An antibody Fv against the protein activator of EIF2AK2

The starting design is an antibody Fv that sits across two helices and the C-terminal tail of its target, a portion of the protein activator of interferon-induced protein kinase EIF2AK2. All structures and binding effects here are model predictions, and experiments might show otherwise.

Target sequence: MQSTPFSGFCSLGKMITAKPGKTPIQVLHEYGMKTKNIPVYECERSDVQIHVPTFTFRVTVGDITCTGEGTSKKLAKHRAAEAAIHILKANASI

Starting design: VH: QVQLVQSGAEVRKPGASVKVSCKASGDPISVFAVSWVRQAPGQGLEWMGGIFAFFDEINYAQAFQGRVTITANESTSTAYMELSSLRSEDTAIYYCARVDQPTVSLAYWGAGTLVTVSS VL: DIQMTQSPSTLSASIGDRVTITCRASEGIDKYFAWYQQKPGKAPKLLIYKASNLASGAPSRFSGSGSGTDFTLTISSLQPDDFATYYCQQKYGEKLTFGGGTKLEIK

A model of the two together, with the target as the first chain:
Amino acid sequence: MQSTPFSGFCSLGKMITAKPGKTPIQVLHEYGMKTKNIPVYECERSDVQIHVPTFTFRVTVGDITCTGEGTSKKLAKHRAAEAAIHILKANASI
Amino acid sequence: QVQLVQSGAEVRKPGASVKVSCKASGDPISVFAVSWVRQAPGQGLEWMGGIFAFFDEINYAQAFQGRVTITANESTSTAYMELSSLRSEDTAIYYCARVDQPTVSLAYWGAGTLVTVSS
Amino acid sequence: DIQMTQSPSTLSASIGDRVTITCRASEGIDKYFAWYQQKPGKAPKLLIYKASNLASGAPSRFSGSGSGTDFTLTISSLQPDDFATYYCQQKYGEKLTFGGGTKLEIK
């Protein structure tokens, strides 16, 4: 499990529990493989002139589009995958 | 192409159990949430519980906690609902239904399985 | 679990009438709110999703509105095909709750 909740940025309500031993990016990829909707990640522009650089990534998986932000591209991509998994579980858990 | 095919009608005596199946075509059963909803004769819809097998999530309505077991078999793309300790009040049509991601609602329904509980 | 109060339980109306059906949730919710139409001997059919969006294939005379705890289904001009039972449904967390239903009958 490569997900690290830094700076107390853990889920405030429901923890997104992906799968044991897998990162959110790996989980989302496996889901995409099973649905034939491979996740597509795009780096969006961020203002790097302010106090701390901020990167924004957007992930698209089928009909779902989510973003994540972080102080590195890796962290932003990770958070975008977490957001997509959260939406998948929330939208489909009925 | 999305279809949910349910098993046939069942007759049981009080105290027995029944297990209803719901086979999915198209996407594998594990990649979408499947809900079980029943309807007694002349009555409304009652959500019993649901499963999202890819994430190992299973949820039950409070009224059925302890009597219902919902499972899925990915290799056969089939979900199951088992209701135990049957009473005559459990006579109903049992539906499976799946969520559609764009609508976040039960967009696809099986045709229903009649379960009759009588002595 | 959240309770849904759907009213009226039975509604008599004539072709061409404007019809309104309401649901009230016991707790405030997001717009994960849906309406279903059911005809005798058939499975329910999704009609409105996310409180106000018309499902694919549903006639434009159907509309939904509301937020928080109060939700409304409106049929602007009733047609013969609309005589059915209607159910509201909401999602709160990982659980679902249906309203008690409204049987719409010909007057």

Numbering is sequential along each chain. Binder residues carry VH or VL, and all others are the target's.

CDR-H2 lays VH Phe52, Phe54 and Phe55 against the helices, around Tyr31 and Leu88. Beside them, VH Glu57 and Glu74 form salt bridges with Lys89 and Lys34. The tail, Ala92 to Ile94, runs between the variable domains, where VH Ser35 hydrogen-bonds to its backbone. Each variant is made from the baseline, the best design so far.

The predicted affinity conferred by VH Gly50 to Phe with VL Glu94 to Arg exceeds that of the starting design. The glycine made no steady contact, whereas the new CDR-H2 ring packs on Ser93. VL position 94 only grazes Ser93 before and after. Filling space beside the tail is a plausible reason, though neither mutation is isolated. Both enter the baseline.

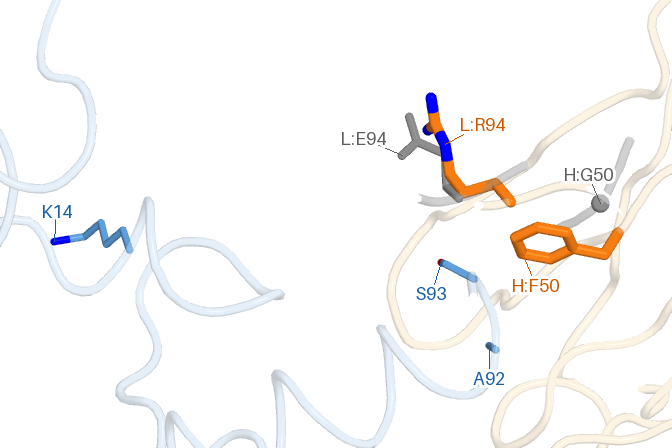
VH Gly50 to Phe and VL Glu94 to Arg near Ala92 and Ser93, with old side chains gray, new ones orange and target residues blue. Throughout, dashed lines are the polar contacts of just the one model drawn; the description keeps to bonds found in a majority of the models.

The variant with VH Phe55 to Trp and VH Val104 to Ala is expected to bind less tightly than the baseline. The tryptophan reaches Val27 but gives up Tyr31 and Leu88, and VH Glu57 loses its salt bridge. In CDR-H3, the alanine still touches Asn91. The larger ring may fit poorly between the helices, and the pair is dropped.

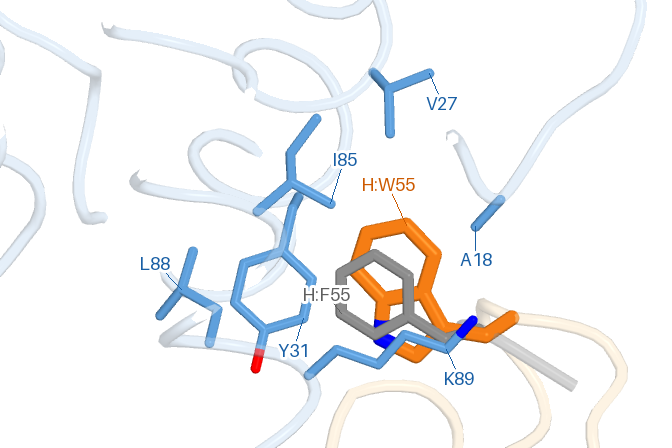
VH Phe55 to Trp among Val27, Tyr31, Ile85, Leu88 and Lys89.

If the binder undergoes VH Phe50 to Asp, Phe55 to His and Val99 to Asn, its complex is predicted to form far less readily. The phenylalanines covered Ser93 and the helical patch around Leu88, while the CDR-H3 valine skimmed Asn91 and Ala92. The variant cannot be placed reliably, so the cost of burying polar groups is only a likely explanation. The baseline stands.

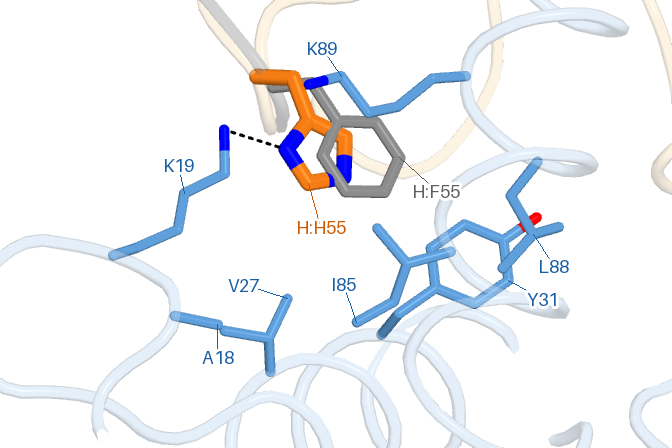
VH Phe55 to His with Tyr31, Ile85, Leu88 and Lys89.

The computed affinity conferred by VH Val31 to Arg, VH Phe55 to Gln and VL Tyr32 to Leu trails the baseline's by a wide margin. The CDR-H1 valine lay against Tyr31, Lys34 and Thr35, and the CDR-L1 tyrosine had no steady partner. No trustworthy pose emerges. An arginine near Lys34 and an amide on a hydrophobic patch are both suspects, and nothing is kept.

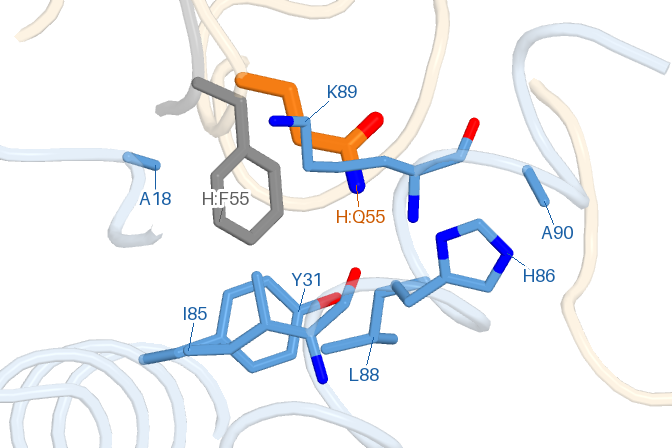
VH Phe55 to Gln, overlaid on the earlier pose, near Tyr31, Ile85 and Leu88.

The VL Leu96 to Val variant is predicted to bind more tightly. In the baseline this CDR-L3 leucine has slipped out of steady contact, while the valine packs on Ile94. VH Ser35 regains its hydrogen bond to the Ile94 backbone, although VH Phe55 leaves Ala18. The shorter side chain probably lets the tail settle, and it is carried forward.

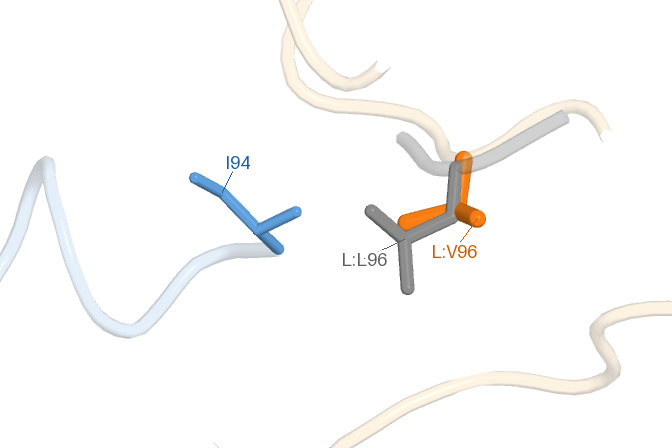
VL Leu96 to Val beside Ile94, with the old binder overlaid on the new pose.

With VH Phe50 to Gly and VH Phe52 to Ile, the modelled complex forms much less readily. The glycine abandons Ser93, and the isoleucine touches Ala92 and Ser93 but misses Tyr31. Backbone hydrogen bonds from VH Val31 to Tyr31 and from VH Gln101 to Leu88 also go. The rings seem to brace tail and helix together, and both stay.

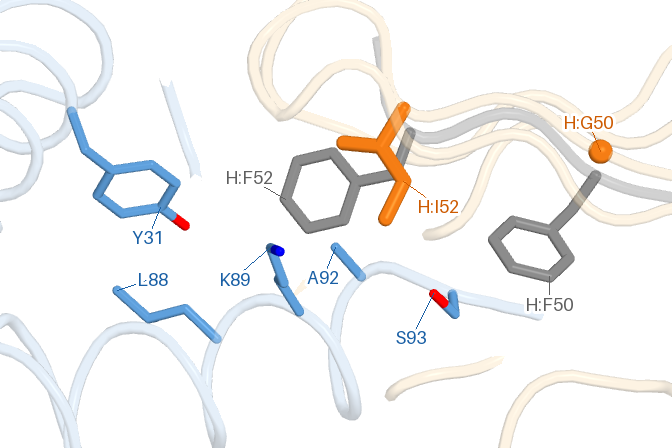
VH Phe52 to Ile and Phe50 to Gly near Tyr31, Ala92 and Ser93.

The predicted affinity conferred by VL Lys31 to Tyr and VL Lys91 to Arg exceeds the baseline's. Neither residue at VL position 31 makes steady contact here. In CDR-L3, the arginine keeps the packing on Ile94 and adds a hydrogen bond to the Ala90 backbone, which the baseline lysine lacks. A guanidinium suits the exposed carbonyls at a helix end, though the credit cannot be separated. Both are adopted.

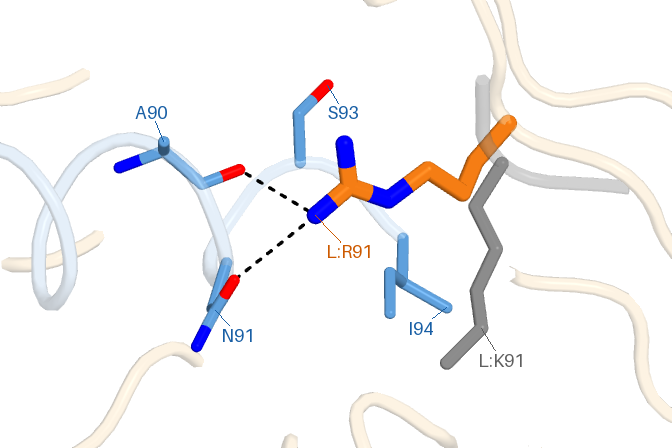
VL Lys91 to Arg with Ala90, Asn91, Ser93 and Ile94.

The variant with VH Phe54 to Leu and VH Glu57 to Asp should, by prediction, bind far less tightly. The leucine keeps Glu30 and Tyr31 but loses Lys34. The aspartate still touches Lys89, without the salt bridge, and VH Glu74 ends up near the like charge of Glu30. Both replacements appear to lack reach, and neither is kept.

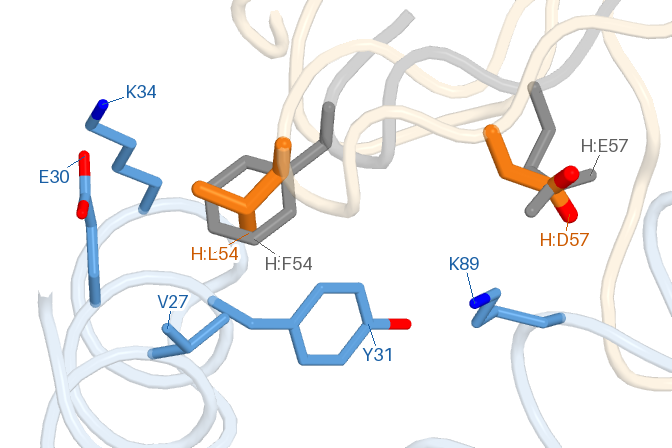
VH Phe54 to Leu and Glu57 to Asp near Glu30, Tyr31, Lys34 and Lys89.

If the binder undergoes VL Ile29 to Phe and VL Arg94 to Lys, its complex is expected to form about as readily. VL position 29, in CDR-L1, stays clear of the target. The lysine loses the packing and backbone hydrogen bond that the arginine now has with Ser93, while VL Tyr31 gains a hydrogen bond to Asn91. These changes may simply be minor, and the baseline remains.

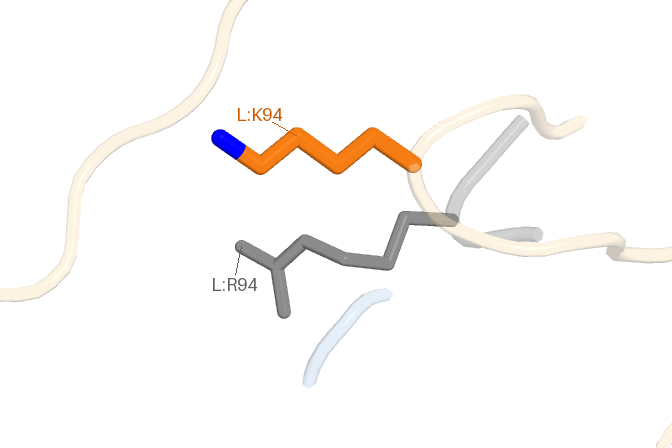
VL Arg94 to Lys, with the old binder overlaid on the new pose and no target residue close enough to draw.

The modelled affinity conferred by VH Pro102 to Ser, VH Ser105 to Ala and VL Arg94 to Gly roughly equals the baseline's. In CDR-H3, the serine rests on Asp63 as the proline did, and position 105 still just brushes Ile94. The glycine lets go of most of the Ser93 contact, suggesting that the arginine contributes little. None is adopted.

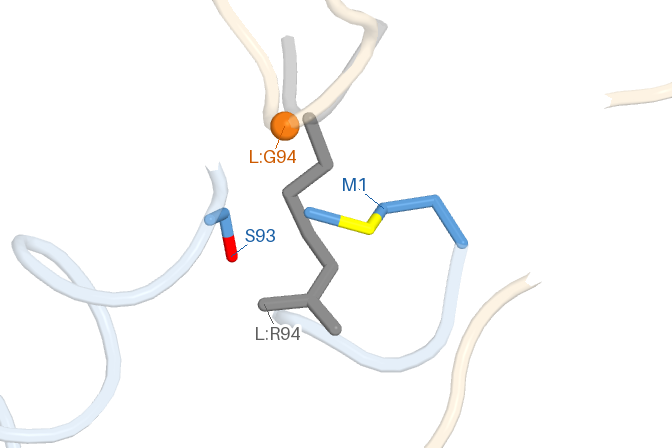
VL Arg94 to Gly near Met1 and Ser93, with the old binder overlaid on the new pose.

The variant with VL Arg94 to Lys alone is predicted to bind about as well as the baseline. The hydrogen bond to Ser93 disappears and only a glancing touch remains. Isolated like this, the interaction looks dispensable, though the arginine stays in the baseline.

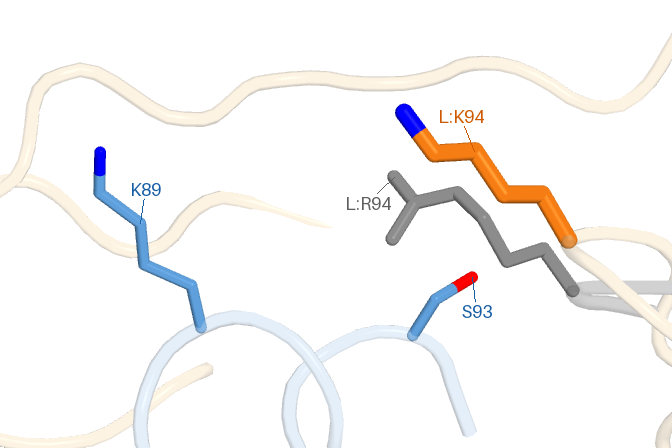
VL Arg94 to Lys near Lys89 and Ser93.

With VH Phe54 to Lys and VL Arg91 to Leu, the predicted complex forms far less readily. The ring lay on Glu30, Tyr31 and Lys34, and the arginine held Ala90 and Ile94. No dependable pose is found. Presumably lysine cannot replace a broad aromatic face, and leucine has no side-chain donor for the Ala90 backbone. Both are discarded.

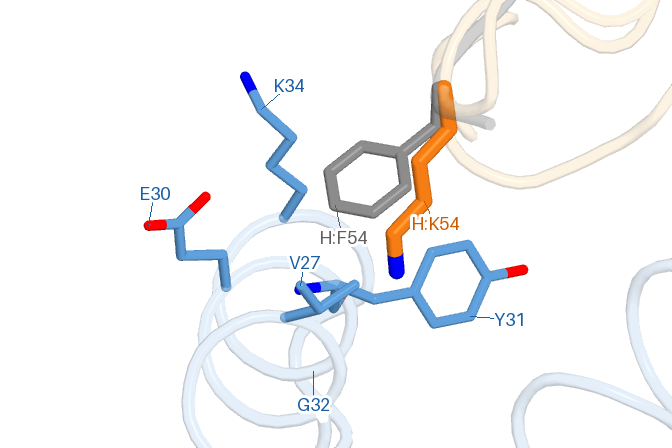
VH Phe54 to Lys, overlaid on the earlier pose, near Glu30, Tyr31 and Lys34.

The computed affinity conferred by VH Pro102 to Arg, VH Ser105 to Ala and VL Ile29 to Phe exceeds the baseline's. The arginine packs on Asp63 without a salt bridge, and the alanine remains marginal to Ile94. The phenylalanine now reaches Gln2, while VL Tyr31 hydrogen-bonds to Asn91 and VL Tyr32 meets Ile94. The alanine and phenylalanine each appeared in neutral variants, so a positive charge near Asp63 is a tempting but unproven explanation. All three are kept.

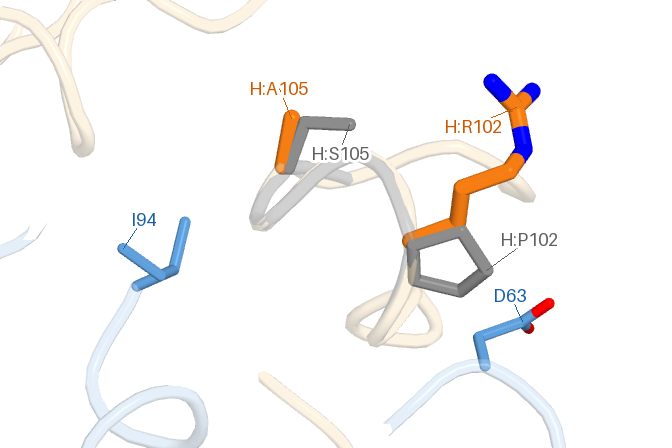
VH Pro102 to Arg and Ser105 to Ala with Asp63 and Ile94, the old binder overlaid on the new pose.

The variant with VH Phe50 to Gly, Arg102 to Lys and Val104 to Pro is expected to bind much less tightly. The lysine does form a salt bridge with Asp63. However, the glycine leaves Ala92 and Ser93, the proline keeps only Asn91, and both it and framework VH Trp47 lose Ile94. The ion pair apparently cannot make up for a loosened tail, and the baseline holds.

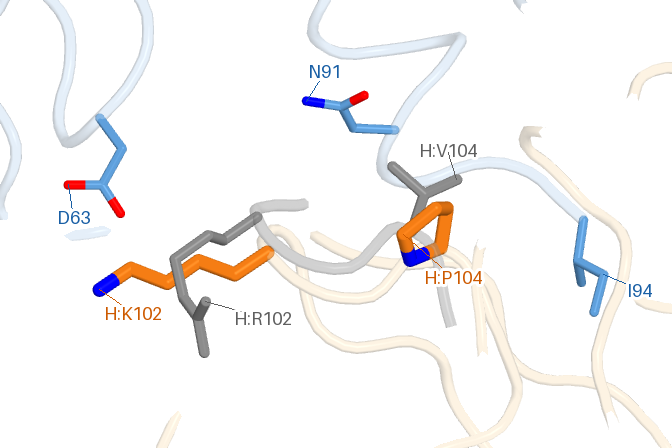
VH Val104 to Pro and Arg102 to Lys near Asp63, Asn91 and Ile94.

If the binder undergoes VH Val31 to Pro, Ser35 to Ala and Phe52 to Tyr, its complex is predicted to form far less readily. The proline preserves the valine's contacts. The alanine cannot hydrogen-bond to the Ile94 backbone, and VH Trp47 loses its bond there too. The tyrosine gains a hydrogen bond to the Leu88 backbone but leaves Tyr31. Weaker anchoring of tail or helix could be responsible, and the set is dropped.

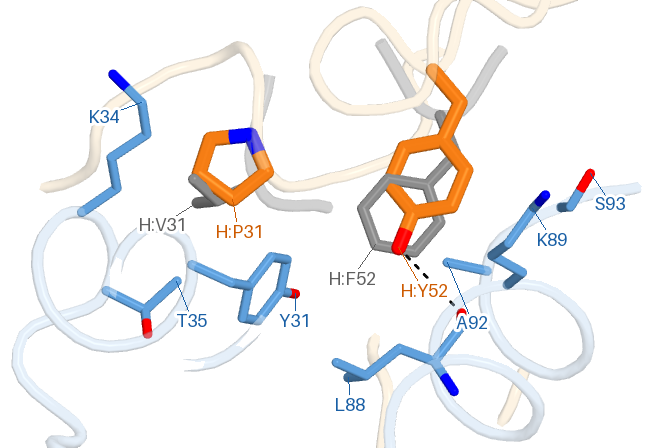
VH Phe52 to Tyr and Val31 to Pro with Tyr31, Lys34, Leu88 and Ala92.

The predicted affinity conferred by VH Phe54 to Ala and VH Phe55 to Lys falls far below the baseline's. Together these rings covered both helices and reached the loop at Ala18 and Lys19. Without them the pose is uncertain. Lost packing and a new positive charge near Lys89 are reasonable suspects, and both phenylalanines stay.

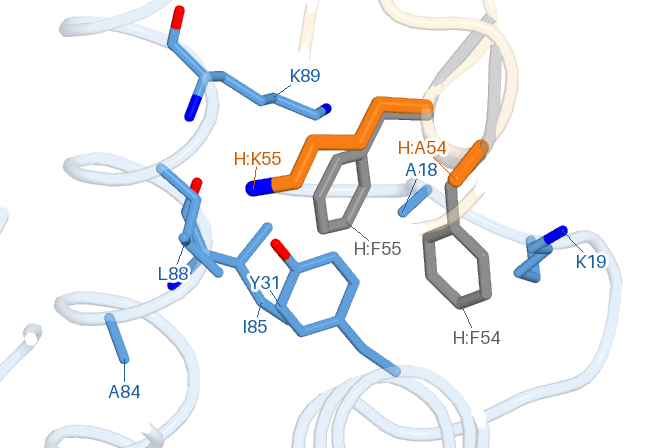
VH Phe55 to Lys and Phe54 to Ala, overlaid on the earlier pose, near Lys19, Tyr31, Leu88 and Lys89.

The variant with VH Phe52 to Met and VH Phe55 to Val is also expected to bind far less tightly. Both rings packed on Tyr31 and Leu88, and the variant finds no convincing placement. Since the replacements are still hydrophobic, size and flat shape probably matter as well. Neither is retained.

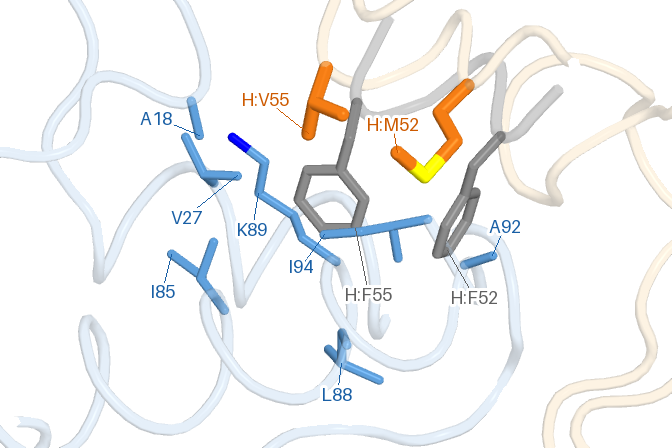
VH Phe55 to Val and Phe52 to Met near Ile85, Leu88 and Ala92.

With VL Phe29 to Glu and VL Phe33 to Met, the modelled complex forms about as readily. The glutamate gives up Gln2, and VL position 33 has no steady contact either way. VL Tyr31 loses its bond to Asn91 and VL Tyr32 leaves Ile94, so these CDR-L1 contacts seem secondary. The baseline is unchanged.

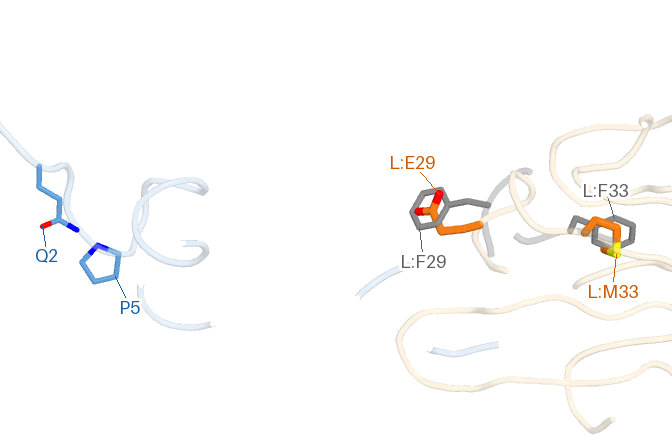
VL Phe29 to Glu and Phe33 to Met near Gln2 and Pro5.

The best design overall carries VH Phe50, Arg102 and Ala105 with VL Phe29, Tyr31, Arg91, Arg94 and Val96. Its interface is modelled with confidence, and it is predicted to bind far more tightly than the starting design.

Final design: VH: QVQLVQSGAEVRKPGASVKVSCKASGDPISVFAVSWVRQAPGQGLEWMGFIFAFFDEINYAQAFQGRVTITANESTSTAYMELSSLRSEDTAIYYCARVDQRTVALAYWGAGTLVTVSS VL: DIQMTQSPSTLSASIGDRVTITCRASEGFDYYFAWYQQKPGKAPKLLIYKASNLASGAPSRFSGSGSGTDFTLTISSLQPDDFATYYCQQRYGRKVTFGGGTKLEIK

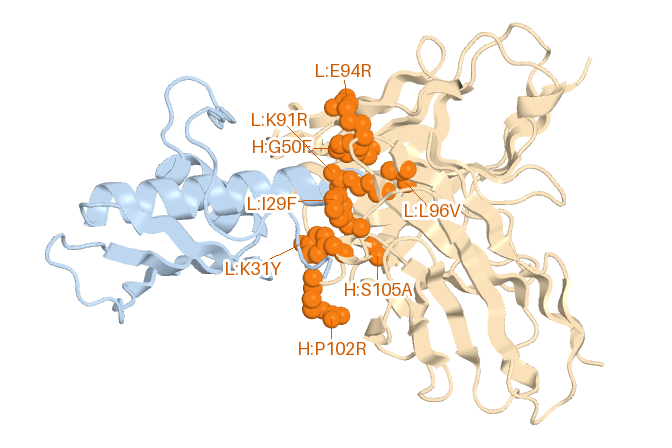
The final complex, with the target pale blue, the binder pale orange and side chains changed from the start as orange spheres.

The predictions favor phenylalanines at VH 52, 54 and 55, covering the helical surface around Tyr31 and Leu88. Every variant that replaces one fares worse, whether the substitute is polar, aliphatic or another aromatic, though always alongside other mutations. They also favor keeping VH Glu57 long enough to pair with Lys89.

The tail appears to want close packing and backbone hydrogen bonds. That means phenylalanine at VH 50, Ser35 and Trp47 in VH to hold Ile94, and arginine at VL 91 for Ala90. Valine over leucine at VL 96 is the only gain traced to a single mutation. Arginine at VH 102 may help near Asp63, while VL 29 and 94 look tolerant. The changes to avoid are those that shrink or polarize the CDR-H2 rings or loosen the tail, even when they bring a new salt bridge or hydrogen bond elsewhere.